Student: The target is a thioredoxin-like fold domain-containing protein from Clostridia, possibly just one domain of it: MAVDVVVFGTTAPSSGCGCCSTACCDPRQSMEKEAGGLKGSLVERFGEGVRFRYVDIMSKEMKDYPEIQKILNRVHLPLTVINGKPSFHGGLSVEKIAGAVSELLK
The starting binder is an antibody Fv: VH: QVQLQESGPGLVKPSETLSLTCTVSGSSISGAEWHWVRQPPGKGLEGLGVILDSGLLGYNSALMSRVTISKDNSKSQVSLKMSSLTAADTAVYYCARHDEKTGEAVWGQGTTVTVSS VL: DIQMTQSPSSLSASLGDRVTISCSASQGIDGKLNWYQQKPDGTVKLLIYYASNLASGVPSRFSGSGSGTDYTLTISSLQPEDIATYYCQQNKNLPATFGGGTKLEIK

Modelled complex:
Amino acid sequence: MAVDVVVFGTTAPSSGCGCCSTACCDPRQSMEKEAGGLKGSLVERFGEGVRFRYVDIMSKEMKDYPEIQKILNRVHLPLTVINGKPSFHGGLSVEKIAGAVSELLK
Amino acid sequence: QVQLQESGPGLVKPSETLSLTCTVSGSSISGAEWHWVRQPPGKGLEGLGVILDSGLLGYNSALMSRVTISKDNSKSQVSLKMSSLTAADTAVYYCARHDEKTGEAVWGQGTTVTVSS
Amino acid sequence: DIQMTQSPSSLSASLGDRVTISCSASQGIDGKLNWYQQKPDGTVKLLIYYASNLASGVPSRFSGSGSGTDYTLTISSLQPEDIATYYCQQNKNLPATFGGGTKLEIK
């Protein structure tokens, strides 16, 4: 019985990109890259006990998450949803997320 | 008429975990978001965090490593846990209900927590 | 977290005076701002919700205004029972955050 972890974020810097500075195009600011690190940590700890997905909030995939769409204006991305339940936002804490996954696998 | 009552220990020791319960009467807890707020003596209100009707948690970033908020719809209860207490956590602790659509709020009376050896 | 800057931190005014209290957010909050009155006994009461809506049972001398980042609470004619500390709170982005408070005293 696998725990489903979905991270919602963007593939670009958060604010409108009116500047062409390095910050707007810097891949180190990508939430998706940070989520990839989280995925790696979760797979290392839980293997097939966890399923991981990253969803871009600007993508058509959001049609499948109307309840998440309703709260996006209240949060700082990234938003972590575990087994369909919104759980964390405003950053990716490997320890908090792994702890929540561990509790659900018990 | 919706009423909120905080309950828990009034005195706790440093390094222990605070556990408070907010009991809600006069309404179910659905359709609302639930806030925990504290006020140290002589200081202002400090939000600890919120749990939305959806279950989404939003913690004060300075405290998020120590704070856990949960709710139990069947008991009409909202809970706060705060680990690794110090004297700086001495405060009055309030729970509050916010209507998710309107923003209207109702507060409990608060419960005093003293952290002392 | 959104920072809320409230001014003044304390205020002394005469009965009947018009009193204004300001609250500024570090980013736009789309009117998702409440005003609270905290009496000396610690009781907290909602005055204004969603920037400008008067809460049930609150006297009409209280009003709220503002948009974007800047908001104001106004008491049109100060009464003796208005001795309290007033707080603004944004609830646009989680976590909800408070201004530093304004302690109101009557001369």
How does it sit?

Tutor: Every structure and binding effect here is computed from modelled interfaces, not measured. Numbering is sequential along each chain; H: and L: mark the heavy and light chains, and unprefixed residues are the target's. The target's loop residue Arg74 forms a salt bridge with H:Glu33 and hydrogen bonds with CDR-L3, while lying near the like-charged L:Lys32. In CDR-H2, H:Leu56 rests against Ile71 and the strand residues Pro86 and Ser87. Framework H:Met64 hydrogen-bonds to Lys96.

Student: What does H:p.Ser54Gly/H:p.Tyr59Asp do?

Tutor: H:Ser54 grazes Ile71, Lys85 and Pro86, and H:Tyr59 grazes Lys96. The variant ranks about level with the start, though its pose is uncertain.

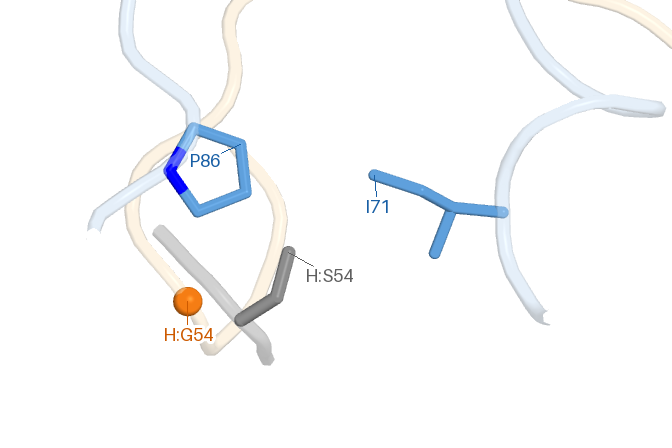
H:p.Ser54Gly near Ile71 and Pro86, with the old side chain gray, the new orange and target residues blue. Throughout, dashed lines are the polar contacts of just the one model drawn; some don't hold up in repeat predictions, and the text doesn't count them.

Student: And L:p.Lys92Tyr/L:p.Asn93Leu?

Tutor: L:Lys92 hydrogen-bonds to Asn73 and Arg74; L:Asn93 bonds to Val75's backbone and touches His76. The ranking hardly moves. Leucine lies along Arg74, Val75 and His76, perhaps offsetting lost bonds to Asn73, Val75 and, from H:Leu56, Pro86.

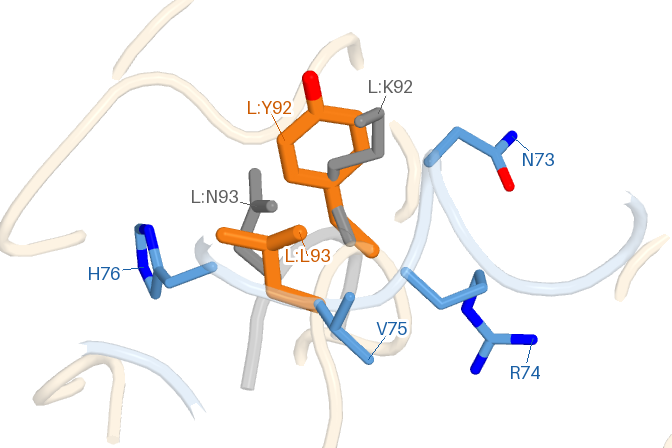
L:p.Lys92Tyr/L:p.Asn93Leu beside Asn73 through His76.

Student: What about H:p.Leu57Tyr/L:p.Lys32Phe?

Tutor: H:Leu57 brushes Pro86, Ser87 and His89, and L:Lys32 neighbors Arg74. Predicted affinity falls despite removing that like charge; no dependable pose shows why.

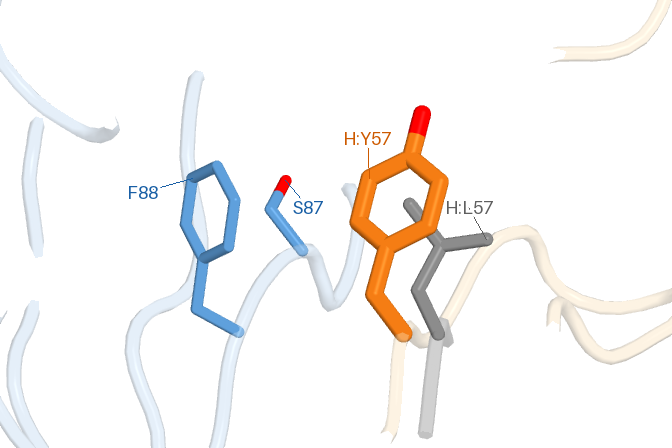
H:p.Leu57Tyr near Ser87 and Phe88.

Student: H:p.Leu56Phe/L:p.Asn91Asp?

Tutor: H:Leu56 packs against Ile71, Pro86 and Ser87, and L:Asn91 hydrogen-bonds to Arg74. This ranks worse, with placement unresolved. The ring may fit poorly, or an added acid may not suit the arginine's surroundings.

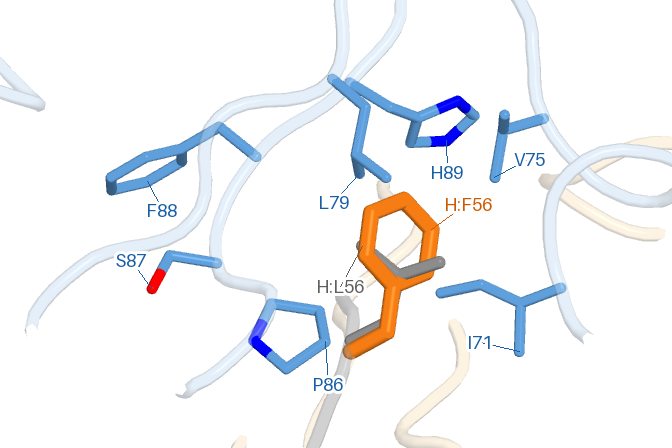
H:p.Leu56Phe, overlaid on the earlier pose, near Ile71, Pro86 and Ser87.

Student: How does H:p.Ser54Thr/H:p.Leu57Pro/L:p.Asn91Asp/L:p.Asn93Tyr fare?

Tutor: The heavy-chain pair skims the target's strand, while the asparagines bond to Arg74 and Val75. It ranks worse, and without a reliable pose no single mutation can be blamed.

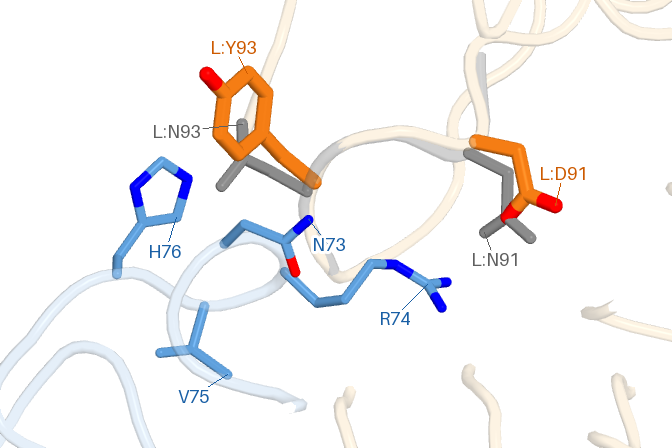
L:p.Asn91Asp/L:p.Asn93Tyr, overlaid on the earlier pose, beside Asn73 through His76.

Student: And H:p.Gly58Arg/H:p.Tyr59Asn?

Tutor: H:Gly58 just reaches His89, and H:Tyr59 Lys96. Predicted affinity falls. The geometry is uncertain, but arginine may be too large for glycine's space.

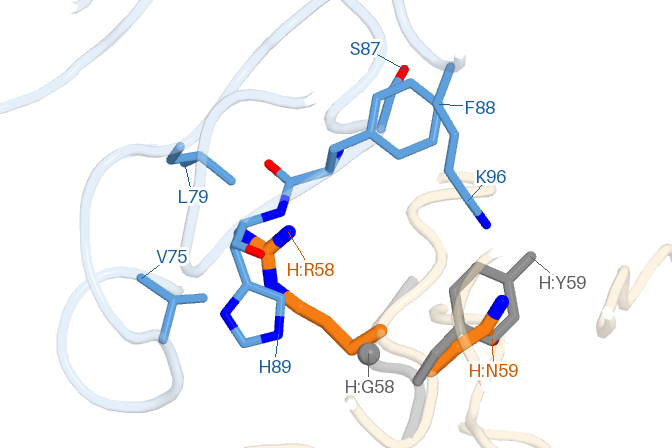
H:p.Gly58Arg/H:p.Tyr59Asn, overlaid on the earlier pose, near Phe88, His89 and Lys96.

Student: What about L:p.Asn93Ile/L:p.Leu94Thr?

Tutor: L:Asn93 contacts Val75 and His76, and L:Leu94 bonds to Arg74 backbone to backbone. This ranks better and becomes the best design so far. Isoleucine covers Arg74, Val75 and His76; threonine keeps the backbone bond and adds a hydrogen bond to His89. Either gain could outweigh H:Leu56 losing its bond to Pro86.

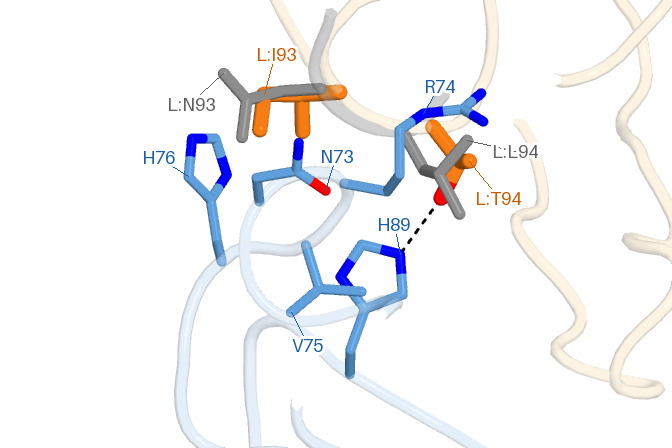
L:p.Asn93Ile/L:p.Leu94Thr near Arg74, Val75, His76 and His89.

Student: On that design, what does H:p.Leu52Glu/L:p.Thr94Tyr do?

Tutor: H:Leu52 grazes Arg74, and L:Thr94 bonds to Arg74 and His89. Predicted affinity falls sharply. No clear pose emerges, though tyrosine might crowd the space between those target residues.

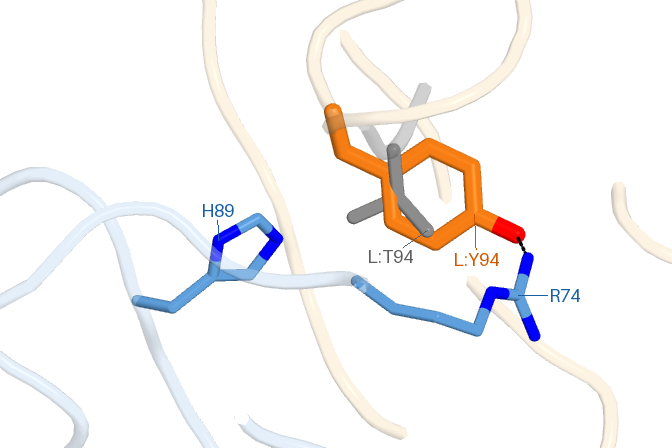
L:p.Thr94Tyr near Arg74 and His89.

Student: H:p.Ser54Thr/L:p.Ile93Tyr?

Tutor: H:Ser54 brushes Ile71 and Pro86; L:Ile93 lies along the Arg74 loop. The variant ranks worse, with no trustworthy contacts to explain it.

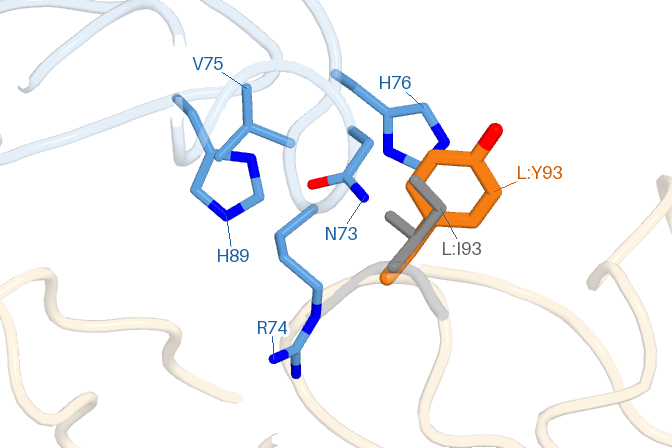
L:p.Ile93Tyr near Asn73 through His76, and His89.

Student: And H:p.Leu52Glu/L:p.Ile93Phe?

Tutor: Both old residues touch Arg74, the leucine only lightly. Predicted affinity falls and the pose is doubtful. Both variants with H:Glu52 rank worse, but each also introduces a ring.

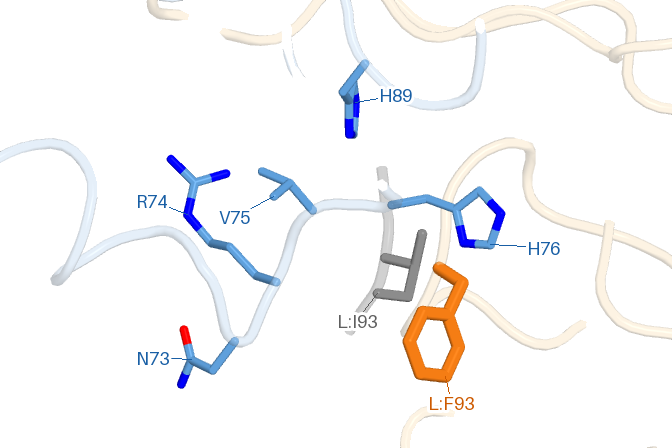
L:p.Ile93Phe near Arg74, Val75 and His76.

Student: What happens with L:p.Asn91Asp/L:p.Ile93Pro?

Tutor: L:Asn91 hydrogen-bonds to Arg74, which L:Ile93 packs against. It ranks far worse, without a settled pose. Proline could distort a loop that binds through its backbone, and L:Asp91 again accompanies a decline.

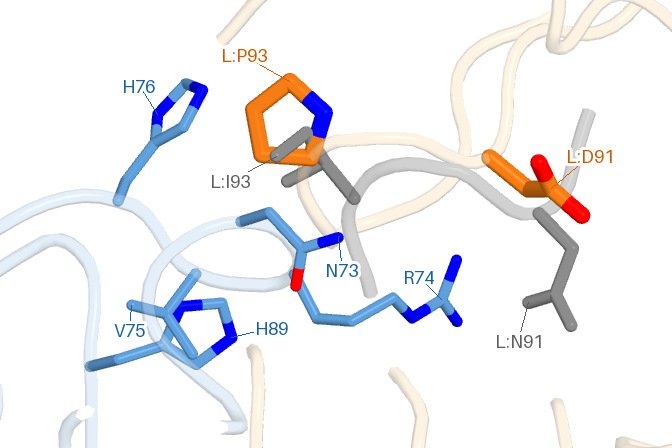
L:p.Asn91Asp/L:p.Ile93Pro beside Asn73 through His76.

Student: L:p.Ile93Tyr/L:p.Thr94Leu?

Tutor: Isoleucine covers Arg74 through His76, and threonine bonds to Arg74 and His89. Predicted affinity is about unchanged. Tyrosine still meets Arg74 and His76, and leucine keeps the backbone bond, so the His89 bond seems dispensable. L:Ile93 and L:Thr94 stay.

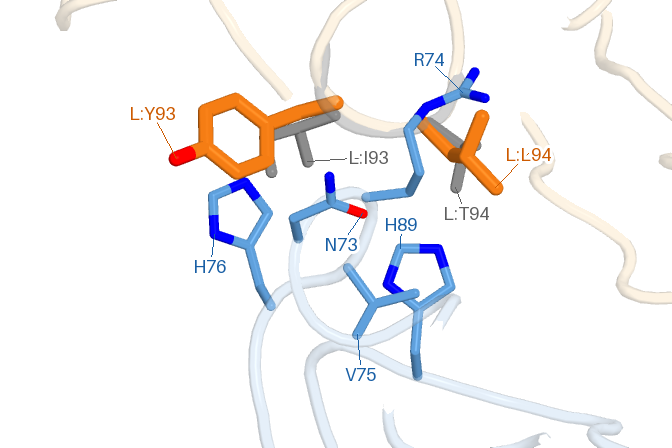
L:p.Ile93Tyr/L:p.Thr94Leu near Arg74, His76 and His89.

Student: What about H:p.Glu33Asp/L:p.Ile93Asp?

Tutor: H:Glu33 makes the salt bridge to Arg74, and L:Ile93 packs along that loop. Predicted affinity falls steeply. The pose is unreliable, but the shorter acid may miss Arg74, while L:Asp93 gives up nonpolar surface.

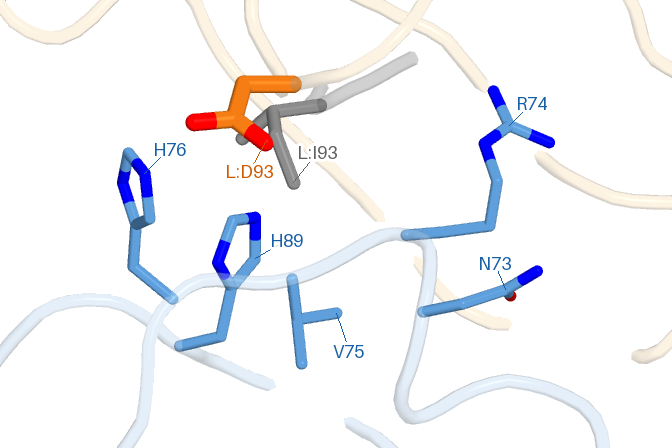
L:p.Ile93Asp, overlaid on the earlier pose, near Arg74, Val75 and His76.

Student: And H:p.Leu57Pro/L:p.Ile93Asn?

Tutor: H:Leu57 skims Ser87 and His89; L:Ile93 covers Arg74 through His76. This ranks worse, with uncertain placement. Proline removes a backbone hydrogen-bond donor beside the strand, and asparagine may pack less well.

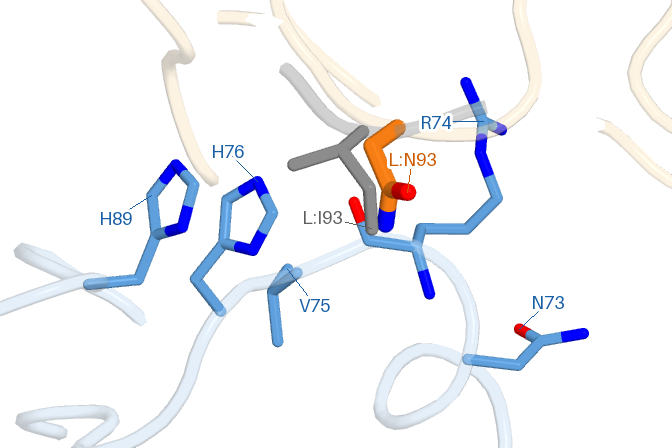
L:p.Ile93Asn near Arg74, Val75 and His76.

Student: How about H:p.Leu52Asp/H:p.Ser54Asn?

Tutor: H:Leu52 grazes Arg74, and H:Ser54 grazes Ile71 and Pro86. Predicted affinity rises, making this the best design so far. Aspartate has no consistent target contact and asparagine only brushes Lys85, so the benefit looks indirect. H:Leu56 gains packing on Ser87 and Phe88, and H:Leu57 pairs with His89's backbone, although L:Asn91 and L:Lys92 lose their bonds to Arg74.

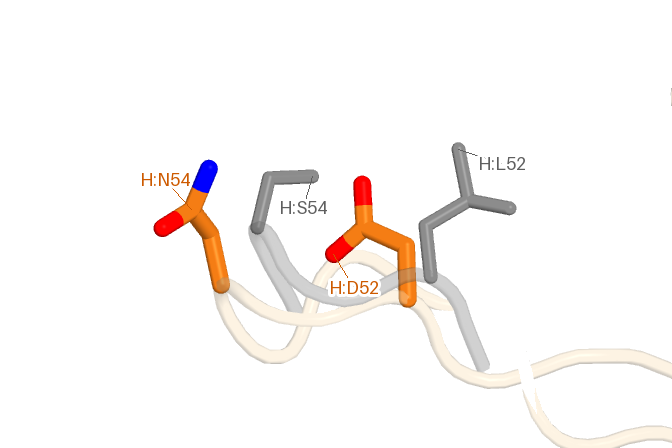
H:p.Leu52Asp/H:p.Ser54Asn, with the old binder overlaid on the new pose and no target residue close enough to draw.

Student: From there, H:p.Gly58Ser/H:p.Tyr59His?

Tutor: H:Gly58 lightly touches His89, and H:Tyr59 now rests on Phe88 and Lys96. The variant ranks far worse and cannot be placed reliably. Serine may crowd the strand, or the smaller, more polar histidine may cover Phe88 poorly.

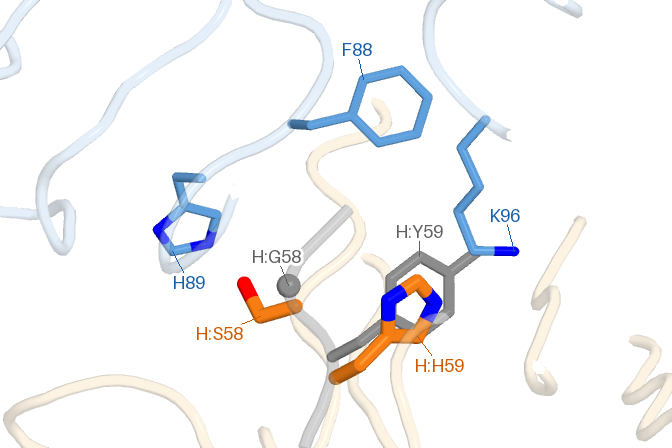
H:p.Gly58Ser/H:p.Tyr59His, overlaid on the earlier pose, near Phe88, His89 and Lys96.

Student: What does H:p.Leu56Met/H:p.Leu57Val/H:p.Tyr59Phe/L:p.Thr94Leu do?

Tutor: H:Leu56 lies along Pro86 through His89, and H:Leu57 pairs with the backbone of Ser87 and His89. H:Leu57 and H:Tyr59 touch Phe88, the tyrosine also Lys96, and L:Thr94 touches His89. Predicted affinity rises greatly, giving a new best design so far.

Flexible methionine reaches Ile71 and Val75 while still touching the strand. Valine, which favors extended backbones, keeps the pairing. Phenylalanine retains tyrosine's packing and adds a backbone bond to His89, and L:Leu94 bonds to the backbone of Arg74 and His76. H:Met64 also meets Leu92, and L:Asn91 regains a bond to Arg74. Strand and loop now seem well held together, but the four mutations share the credit.

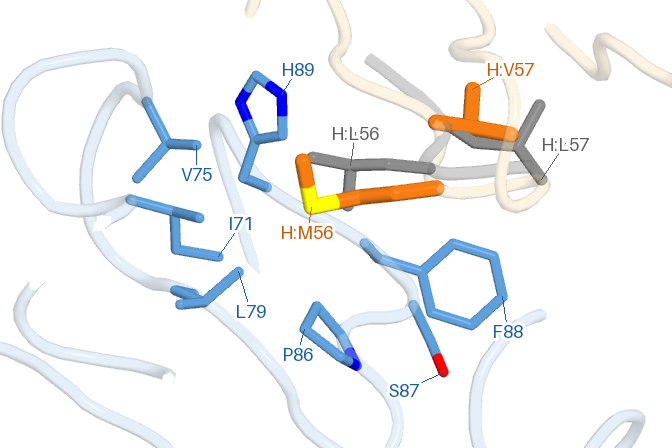
H:p.Leu56Met/H:p.Leu57Val near Ile71, Val75 and Pro86 through His89.

Student: And H:p.Met56Tyr/H:p.Val57Tyr/L:p.Ile93Leu/L:p.Leu94Phe?

Tutor: H:Met56 spans Ile71, Val75 and the strand, H:Val57 pairs with Ser87 and His89, and both light-chain residues contact Arg74 and His76. It ranks far worse. The binder shifts, leaving H:Tyr56 on Lys85 and H:Tyr57 on Ile71 and Pro86. L:Leu93 and L:Phe94 still contact the loop, but H:Tyr57 and H:Phe59 lack the earlier strand bonds. The added rings probably push CDR-H2 out of register.

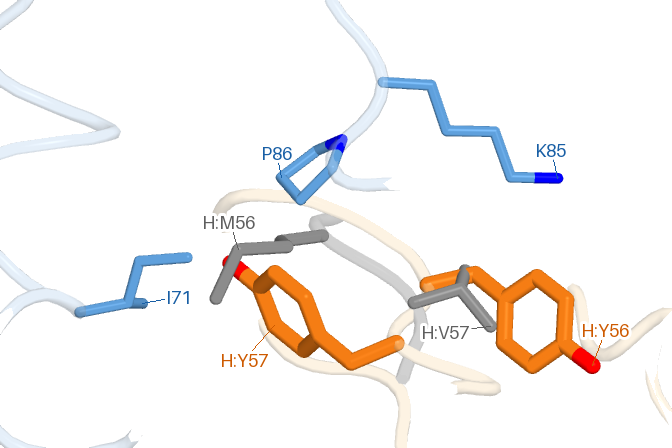
H:p.Met56Tyr/H:p.Val57Tyr near Ile71, Lys85 and Pro86, with the old binder overlaid on the new pose.

Student: Which design ranks best overall?

Tutor: The one carrying H:p.Leu52Asp/H:p.Ser54Asn/H:p.Leu56Met/H:p.Leu57Val/H:p.Tyr59Phe/L:p.Asn93Ile, with L:Leu94 restored. It ranks far better than the start, and its modelled interface is confident: VH: QVQLQESGPGLVKPSETLSLTCTVSGSSISGAEWHWVRQPPGKGLEGLGVIDDNGMVGFNSALMSRVTISKDNSKSQVSLKMSSLTAADTAVYYCARHDEKTGEAVWGQGTTVTVSS VL: DIQMTQSPSSLSASLGDRVTISCSASQGIDGKLNWYQQKPDGTVKLLIYYASNLASGVPSRFSGSGSGTDYTLTISSLQPEDIATYYCQQNKILPATFGGGTKLEIK

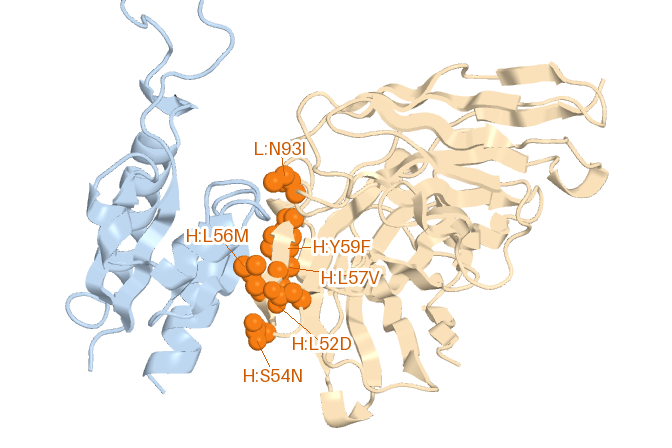
The final complex, target pale blue and binder pale orange, with side chains that differ from the start as orange spheres.

Student: So what does this target want from a binder?

Tutor: The predictions favor holding two sites. Along the target's strand, they favor backbone pairing with Ser87 and His89 through H:Val57 and H:Phe59, a flexible nonpolar chain like H:Met56 reaching Ile71 and Val75, and a nonpolar ring like H:Phe59 on Phe88 and Lys96. H:Gly58 is best left small, with H:Asp52 and H:Asn54 retained together. At the Arg74 loop, they favor the long acid H:Glu33, backbone bonds from L:Asn91, L:Lys92 and L:Leu94, and aliphatic packing from L:Ile93 and L:Leu94.

Since mutations always come in groups, the cautions are tentative: avoid rings replacing H:Met56, H:Val57 or L:Leu94, proline in either contact loop, and extra acids in CDR-L3, however inviting Arg74's charge looks.